A surface built mostly from β-strands asks two things of a binder: to cover exposed nonpolar side chains, and to find partners for the backbone groups and charges among them. This site on an ASCH domain-containing protein from Vibrio posed both problems, mixing tyrosines and isoleucines with lysine, arginines and glutamates. The binder was a 123-residue nanobody.

Target sequence: MAYHQLKIKPEHLEAIIAGDKTFEIRKNDRDFKVGDRVTLIETNGKRYLTIRIKYITDYAQQDGYVVFSFDWIEGGLIE

Starting nanobody: EVKLVESGGGLVQPGGSLRLSCAASGGTGAVLAMGWYRQTPGKQRDLVADIGLFGGTNYGDSVKGRFTISRDNTKNTVYLQMNSLKPEDTAVYYCARIDFNLGDDDEDPPRYWGQGTQVTVSS

Predicted complex (target, then binder):
Amino acid sequence: MAYHQLKIKPEHLEAIIAGDKTFEIRKNDRDFKVGDRVTLIETNGKRYLTIRIKYITDYAQQDGYVVFSFDWIEGGLIE
Amino acid sequence: EVKLVESGGGLVQPGGSLRLSCAASGGTGAVLAMGWYRQTPGKQRDLVADIGLFGGTNYGDSVKGRFTISRDNTKNTVYLQMNSLKPEDTAVYYCARIDFNLGDDDEDPPRYWGQGTQVTVSS
């Protein structure tokens, strides 16, 4: 089980917080797996959200890209 | 420099309980999470449990329902309550501190380790 970190644009983080966006599409540059944790850090801001990957697929994606869904662990402000 | 001071390991009978403590000090980074990993000889360190700044917890599958992680009001000390211990829980337990990577890259969060404390579950 690995622990990853990614940047996220504020508008995408807002969509996750609102419940509209329940997935991420990312280049699979580190072999994301179900059960891995990811901390999403807002670009040009101080918000973060830590998630755990719940389901992952590369079906119908460009080569090297995956789509994963997740559960929330916690969010807050980086002090 | 980050310092992690662990305590609470030892020898216990199957079905018994132990409580591990770890206090963190030093370092200039922002803490993301603290917790515990364990290692048996010849294997990689496996997640046991960790807890984030705002109380979000994560447990390894083999310890869910038996182990509980918590932290003190200062958020500098974490505790692992280990109940219903089994021989399979025998390992060296390492306190871990995980900091945000606030750099310009997407590299994984930096991790800092304690010296480890032996937990042995045996008749």

All structures here were computed, so every effect on binding is a prediction rather than a measurement. Numbering runs sequentially along each chain, not by an antibody scheme, and residues belong to the nanobody unless marked as the target's.

The first variant was D50Q+F54I+G56K+F100Y. In CDR2, D50 had formed a salt bridge with target R37, while the backbones of F54 and G56 hydrogen-bonded to target E74. In CDR3, F100 had rested against target T39, I41, Y48 and I78. The variant was predicted to bind far worse than the start, and no reliable complex emerged. Removing the charge pair or adding a hydroxyl to a largely nonpolar patch might have hurt, but the changes could not be separated.

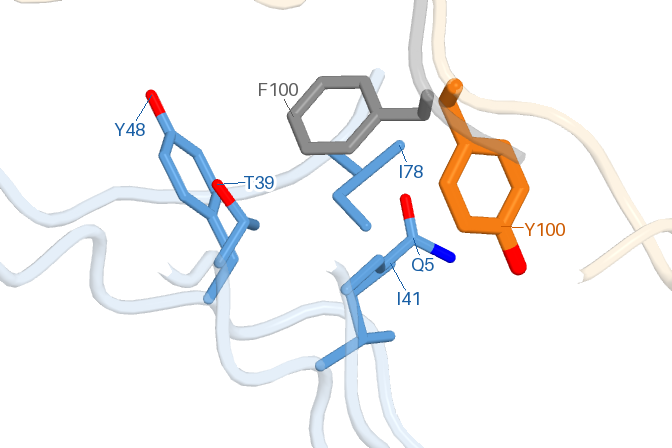
F100Y overlaid on the earlier pose near target Q5, T39, I41, Y48 and I78, with the old side chain gray, the new one orange and target residues blue. In every panel, a dashed line is a polar contact in that particular model; the description keeps to bonds found in a majority of the models.

D50Y+N101H+D106V also replaced the partner of target R37. The backbone of N101 had bonded to target Q5, and D106 had touched target L6 and hydrogen-bonded to target K7 and R30. Predicted binding was far worse. With no dependable pose to inspect, the missing salt bridge was only a suspect.

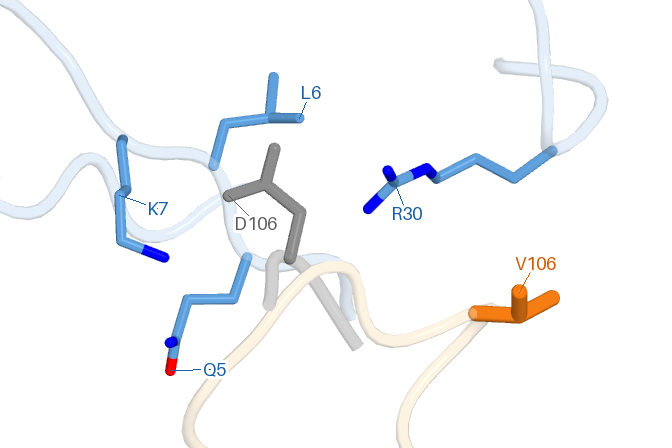
D106V overlaid on the earlier pose, beside target Q5, L6, K7 and R30.

L32F+F100P altered two residues that shared target T39 and Y48, with L32 in CDR1 also reaching target Y3. This pair was predicted to bind much worse, and its placement was uncertain. Proline restricts the backbone and cannot cover what a phenyl ring does, while phenylalanine may have crowded position 32.

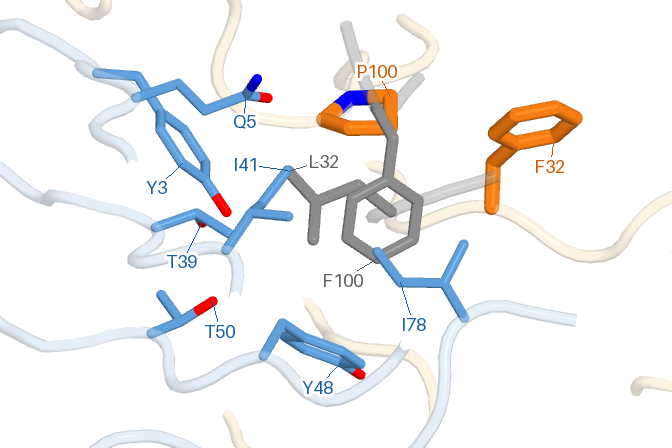
L32F and F100P on the earlier pose, with target Y3, T39, I41, Y48 and I78.

L32Y+D105W put a different ring in place of that leucine and replaced an aspartate that only grazed target K7. Again the nanobody was predicted to bind far worse, without a convincing docked arrangement. Limited room at position 32 would fit both aromatic substitutions, though neither was tested alone.

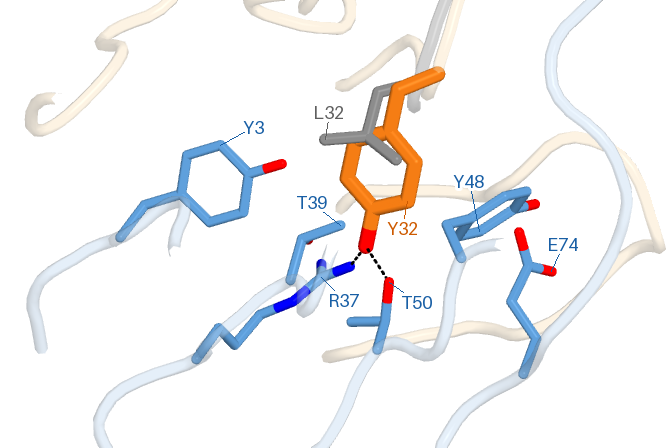
L32Y among target Y3, R37, T39, Y48, T50 and E74.

In D50L+P109S, the changes fell on the salt bridge to target R37 and on a proline lying against target Y3, H4 and Q5. The prediction was for much worse binding, and the new contacts could not be trusted. Three different replacements of D50 had now accompanied large losses, suggesting that its charge mattered.

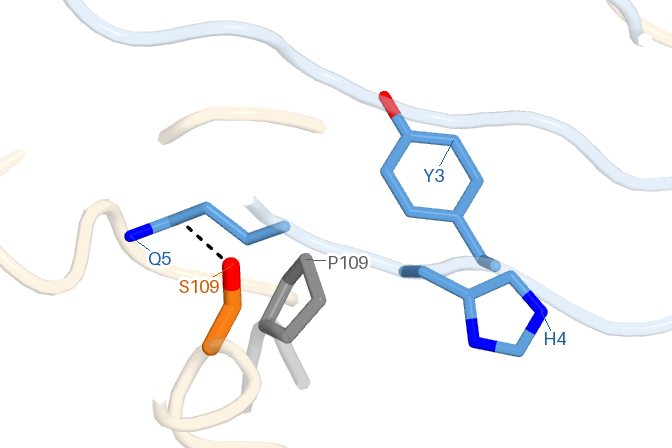
P109S beside target Y3, H4 and Q5.

F100L+D108I shrank the side chain on the patch around target I41 and replaced an aspartate that leaned on target H4. It too was predicted to bind far worse, with no settled pose. Leucine is still nonpolar, so the patch may have needed the breadth of a ring, unless D108I was responsible.

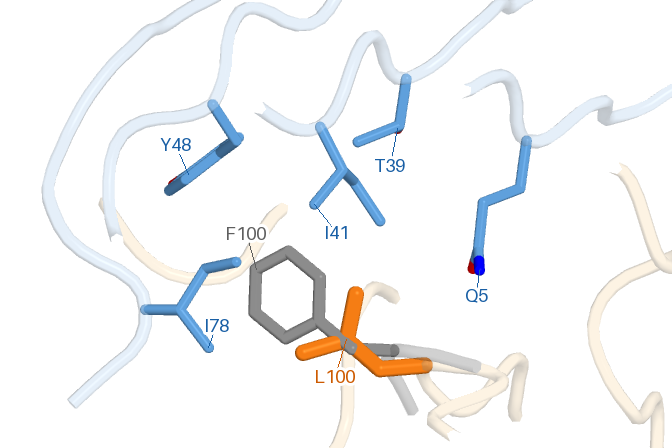
F100L with target Q5, T39, I41, Y48 and I78.

N58D+D104Y was again made from the starting design, where N58 touched target R37 and hydrogen-bonded to target R52, and the D104 backbone bonded to target K7. Predicted binding was about the same, so neither change was kept. D58 formed salt bridges with both arginines and touched target I73, while Y104 lost the backbone bond. The effects may have cancelled, or the new charge pairs may have barely repaid the cost of shedding water.

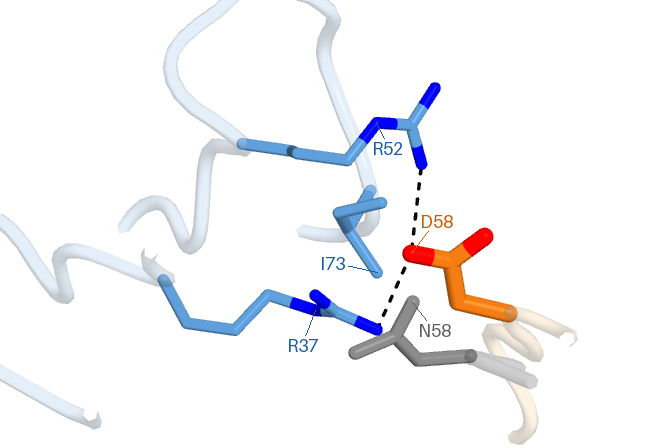
N58D near target R37, R52 and I73.

L53Y+F54Y+N101S changed three residues that hydrogen-bonded through their backbones, the first two to target E74 and the third to target Q5. F54 also lay against target Y48, E74 and G76. This variant was predicted to bind better and became the running best. Those contacts survived, and Y54 added hydrogen bonds to target E79 and the backbone of target L77. Elsewhere, N58 reached target I73 and L32 left target Y48. The new hydroxyl at 54 plausibly helped in this setting, although its share was not isolated.

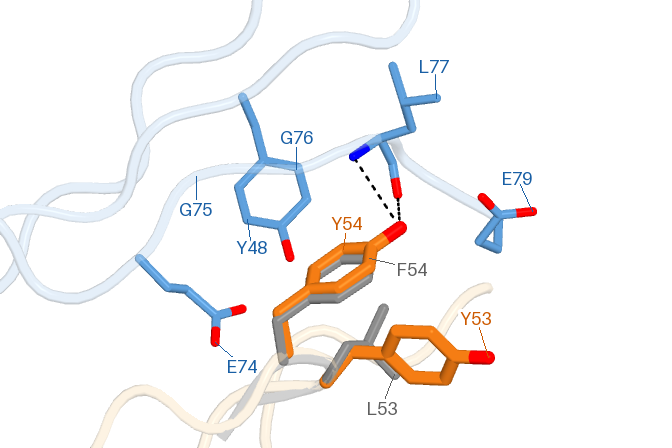
L53Y and F54Y with target Y48, E74, G76, L77 and E79.

On that background came G52L+Y54L+G56S+D104E. G52 had scarcely reached target E74, G56 had bonded to it through the backbone, Y54 had made the bonds just described, and D104 now only brushed target K7. The combination was predicted to bind better, and all four changes were carried forward.

L52 settled against target Y3 and E74, and S56 added a hydrogen bond to that glutamate. L54 gave up the tyrosine's extra bonds but stayed on target Y48. Y53 and G55 lost their backbone bonds to target E74, with Y53 instead meeting target Y48, I78 and the backbone of target E79. Filling the space beside two glycines may have let CDR2 fit more closely overall.

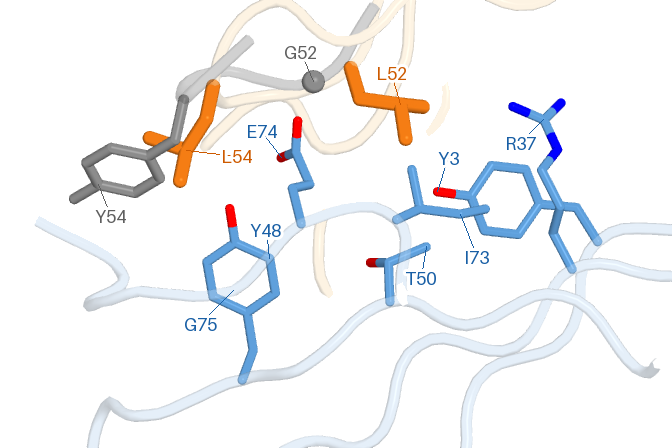
G52L and Y54L amid target Y3, R37, Y48, T50 and E74.

N58Y+P109Y replaced the asparagine beside target R37 and R52, and a proline that now rested on target Q5. Better binding was predicted, making this the running best. Y58 traded the bond to target R52 for packing across target M1 and R37. Y109 stayed against target Q5 and hydrogen-bonded to the backbone of target Y3. Either tyrosine could have helped by covering more surface.

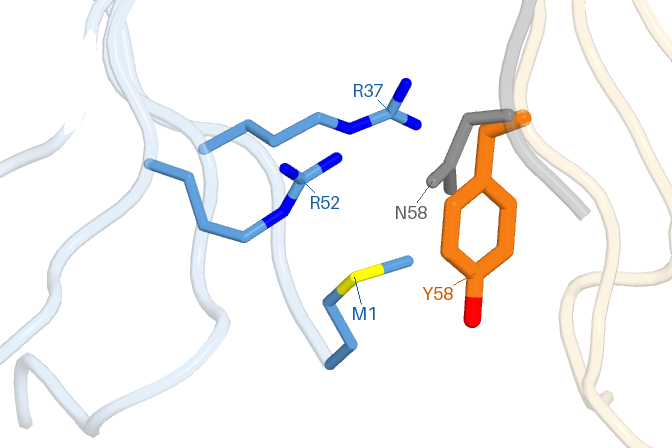
N58Y with target M1, R37 and R52.

Next was L32I+L54E+G103A. L32 had contacted target Y3, Q5 and T39, L54 had sat on target Y48 and E74, and the G103 backbone had bonded to target K7. The variant was predicted to bind far worse and could not be placed reliably. A glutamate beside target E74 could have caused repulsion, and branching at 32 or a methyl at 103 could have strained the loops.

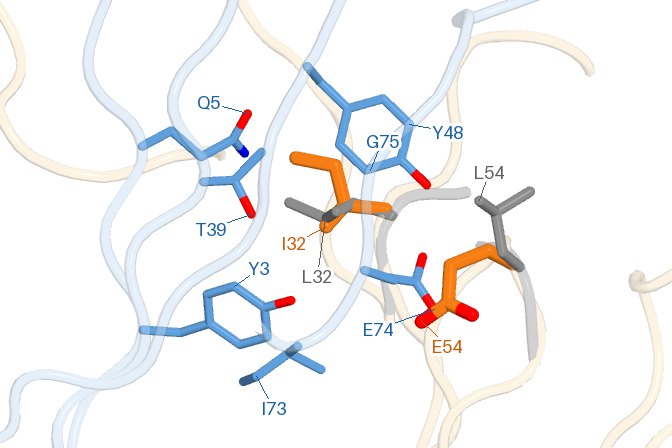
L32I and L54E on the earlier pose, near target Y3, Q5, T39, Y48 and E74.

L52D+F100M+D106L+E107H changed the leucine on target Y3 and E74, the ring on the nonpolar patch, an aspartate whose backbone bonded to target R30, and a glutamate near the like-charged target D29. Modelled binding was much worse, with no credible pose. Any relief of repulsion at 107 was presumably outweighed, perhaps by placing an acid against target E74 or by losing F100.

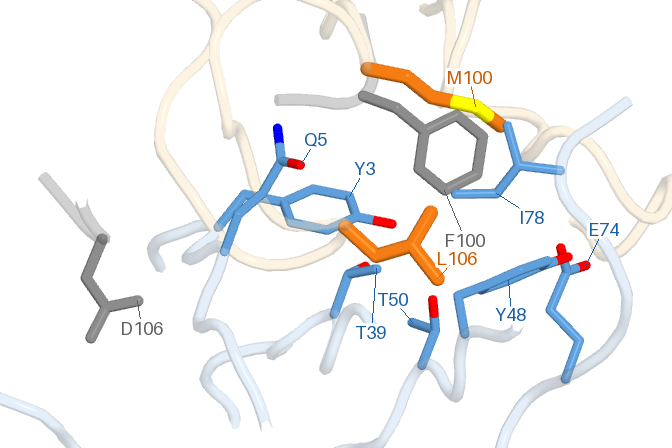
F100M and D106L on the earlier pose, with target Y3, Q5, T39, Y48 and I78.

L54F+I98Q restored the original ring where leucine had met target Y48 and E74, and made a polar residue of the isoleucine on target Y3. It was predicted to bind worse. F54 lay against target Y48, G75 and G76, Q98 hardly reached the target, and Y109 lost its contacts, although D108 gained a salt bridge to target R30. Looser packing around target Y3 or a poorer fit of the ring in the remodelled CDR2 may have contributed.

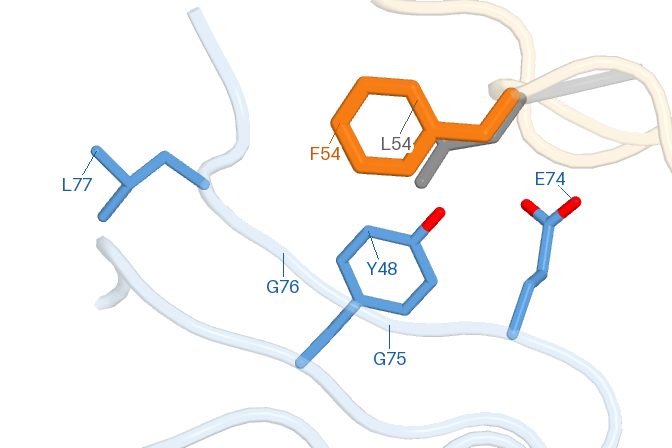
L54F beside target Y48, E74, G75, G76 and L77.

E104W+D106E involved one residue with no lasting contact and another whose backbone bonded to target R30. Predicted binding hardly moved, and the running best stood. W104 only skimmed target K7. E106 met target L6 and K7 and bonded to the lysine's backbone, while S101 lost its own bond to that lysine, which suggested an even trade.

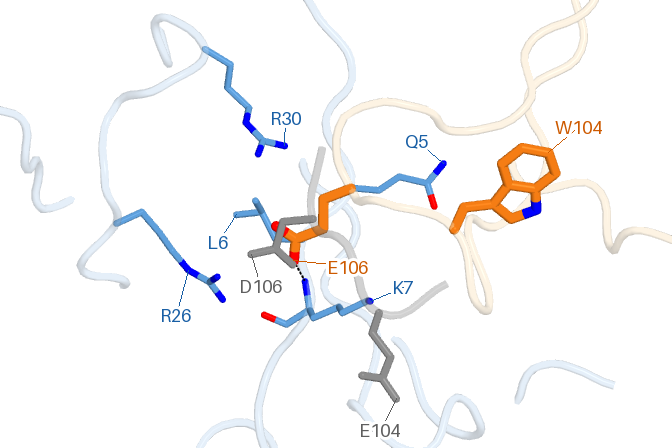
E104W and D106E with target Q5, L6, K7, R26 and R30.

In D99Q+S101E+Y109L, all three old residues had contacted target Q5, with S101 also bonding to target K7 and Y109 to the backbone of target Y3. The result was predicted to bind worse. The backbone bonds at 99 and 101 persisted, and D108 paired with target R30. L109 still touched target Q5 but lost the bond to target Y3. These small differences did not clearly explain the decline.

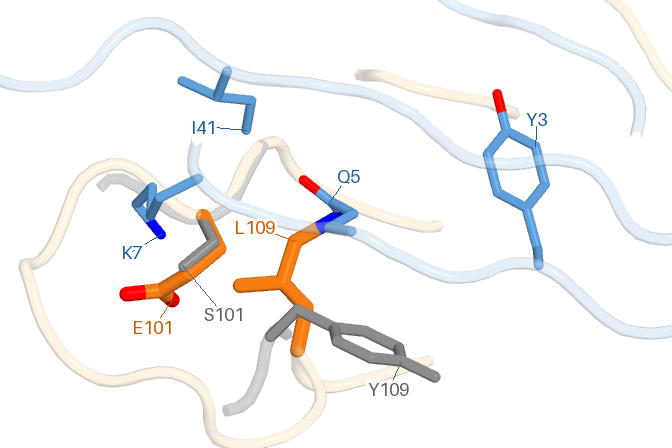
S101E and Y109L near target Y3, Q5, K7 and I41.

I98T+Y109N+R111K changed three neighbours of target Y3, which I98 had pressed against, Y109 had bonded to and R111 had barely reached. This variant was predicted to bind about as well as the running best and was not adopted. The new residues made little or no contact, while D108 gained packing and a salt bridge with target R30. That may have compensated, and it argued against the old contacts at 98 and 109 being indispensable.

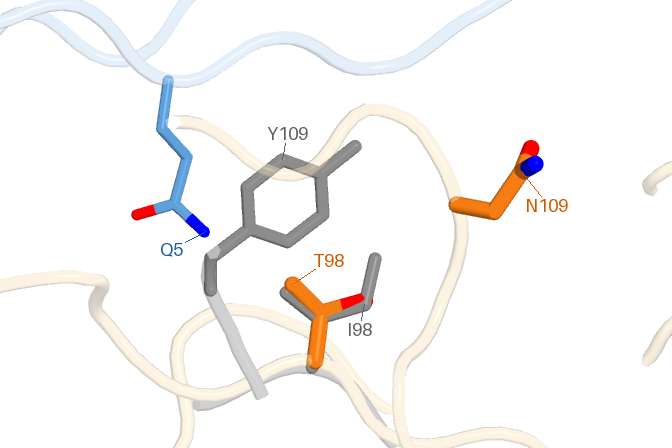
I98T and Y109N near target Q5, with the old binder overlaid on the new pose.

Y53W+L54Y+D99S+S101W altered both CDR2 and CDR3. Y53 had engaged target Y48, I78 and E79, L54 had touched target Y48 and E74, and the backbones at 99 and 101 had bonded to target Q5, the latter also to target K7. Far worse binding was predicted. Y54 regained its bond to target L77, but W53 lost target I78 and E79 while bonding to target E74, and W101 lost target K7. L52 and Y109 also lost their contacts with target Y3. Since Y54 had earlier been part of an improvement, the combined bulk in this setting seemed a likelier cause than tyrosine itself.

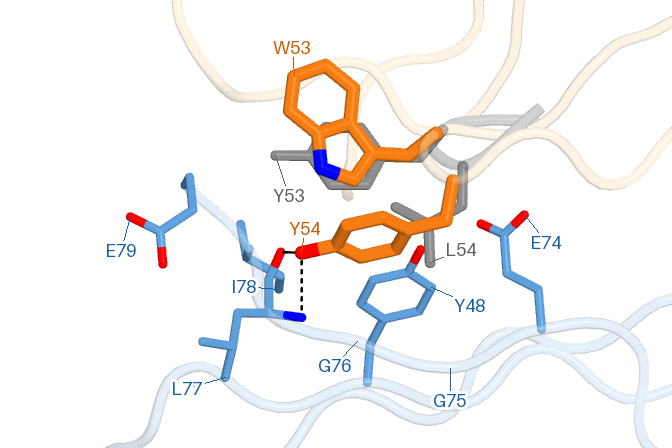
Y53W and L54Y with target Y48, E74, G76, L77, I78 and E79.

The best design overall was therefore the one reached with N58Y+P109Y. It carried G52L+L53Y+F54L+G56S+N58Y+N101S+D104E+P109Y and was predicted to bind far better than the start, with a confidently modelled interface.

Final nanobody: EVKLVESGGGLVQPGGSLRLSCAASGGTGAVLAMGWYRQTPGKQRDLVADILYLGSTYYGDSVKGRFTISRDNTKNTVYLQMNSLKPEDTAVYYCARIDFSLGEDDEDYPRYWGQGTQVTVSS

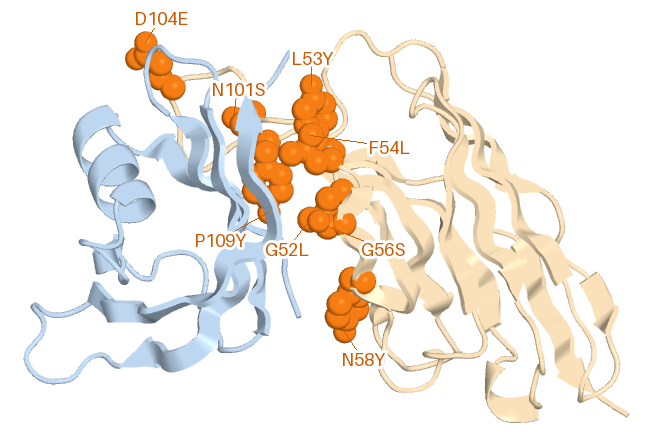
The final complex, with the target pale blue, the binder pale orange and side chains that differ from the start as orange spheres.

The predictions favored a binder that kept an acid at 50 facing target R37, phenylalanine at 100 on target T39, I41, Y48 and I78, and leucine at 32. Every variant that replaced one of these was predicted to bind far worse, though always with other changes present. Around them, the favored combination had leucines at 52 and 54 and tyrosine at 53 covering target Y3 and Y48, a small hydrogen-bond donor at 56 for target E74, and tyrosines at 58 and, less critically, 109. Positions 99, 101 and 103 held target Q5 and K7 through their backbones, so loop shape probably mattered most there, while 104 appeared tolerant. The predictions argued against acids at 52 or 54 beside target E74, rings at 32, and adding several bulky side chains at once to loops that already fitted.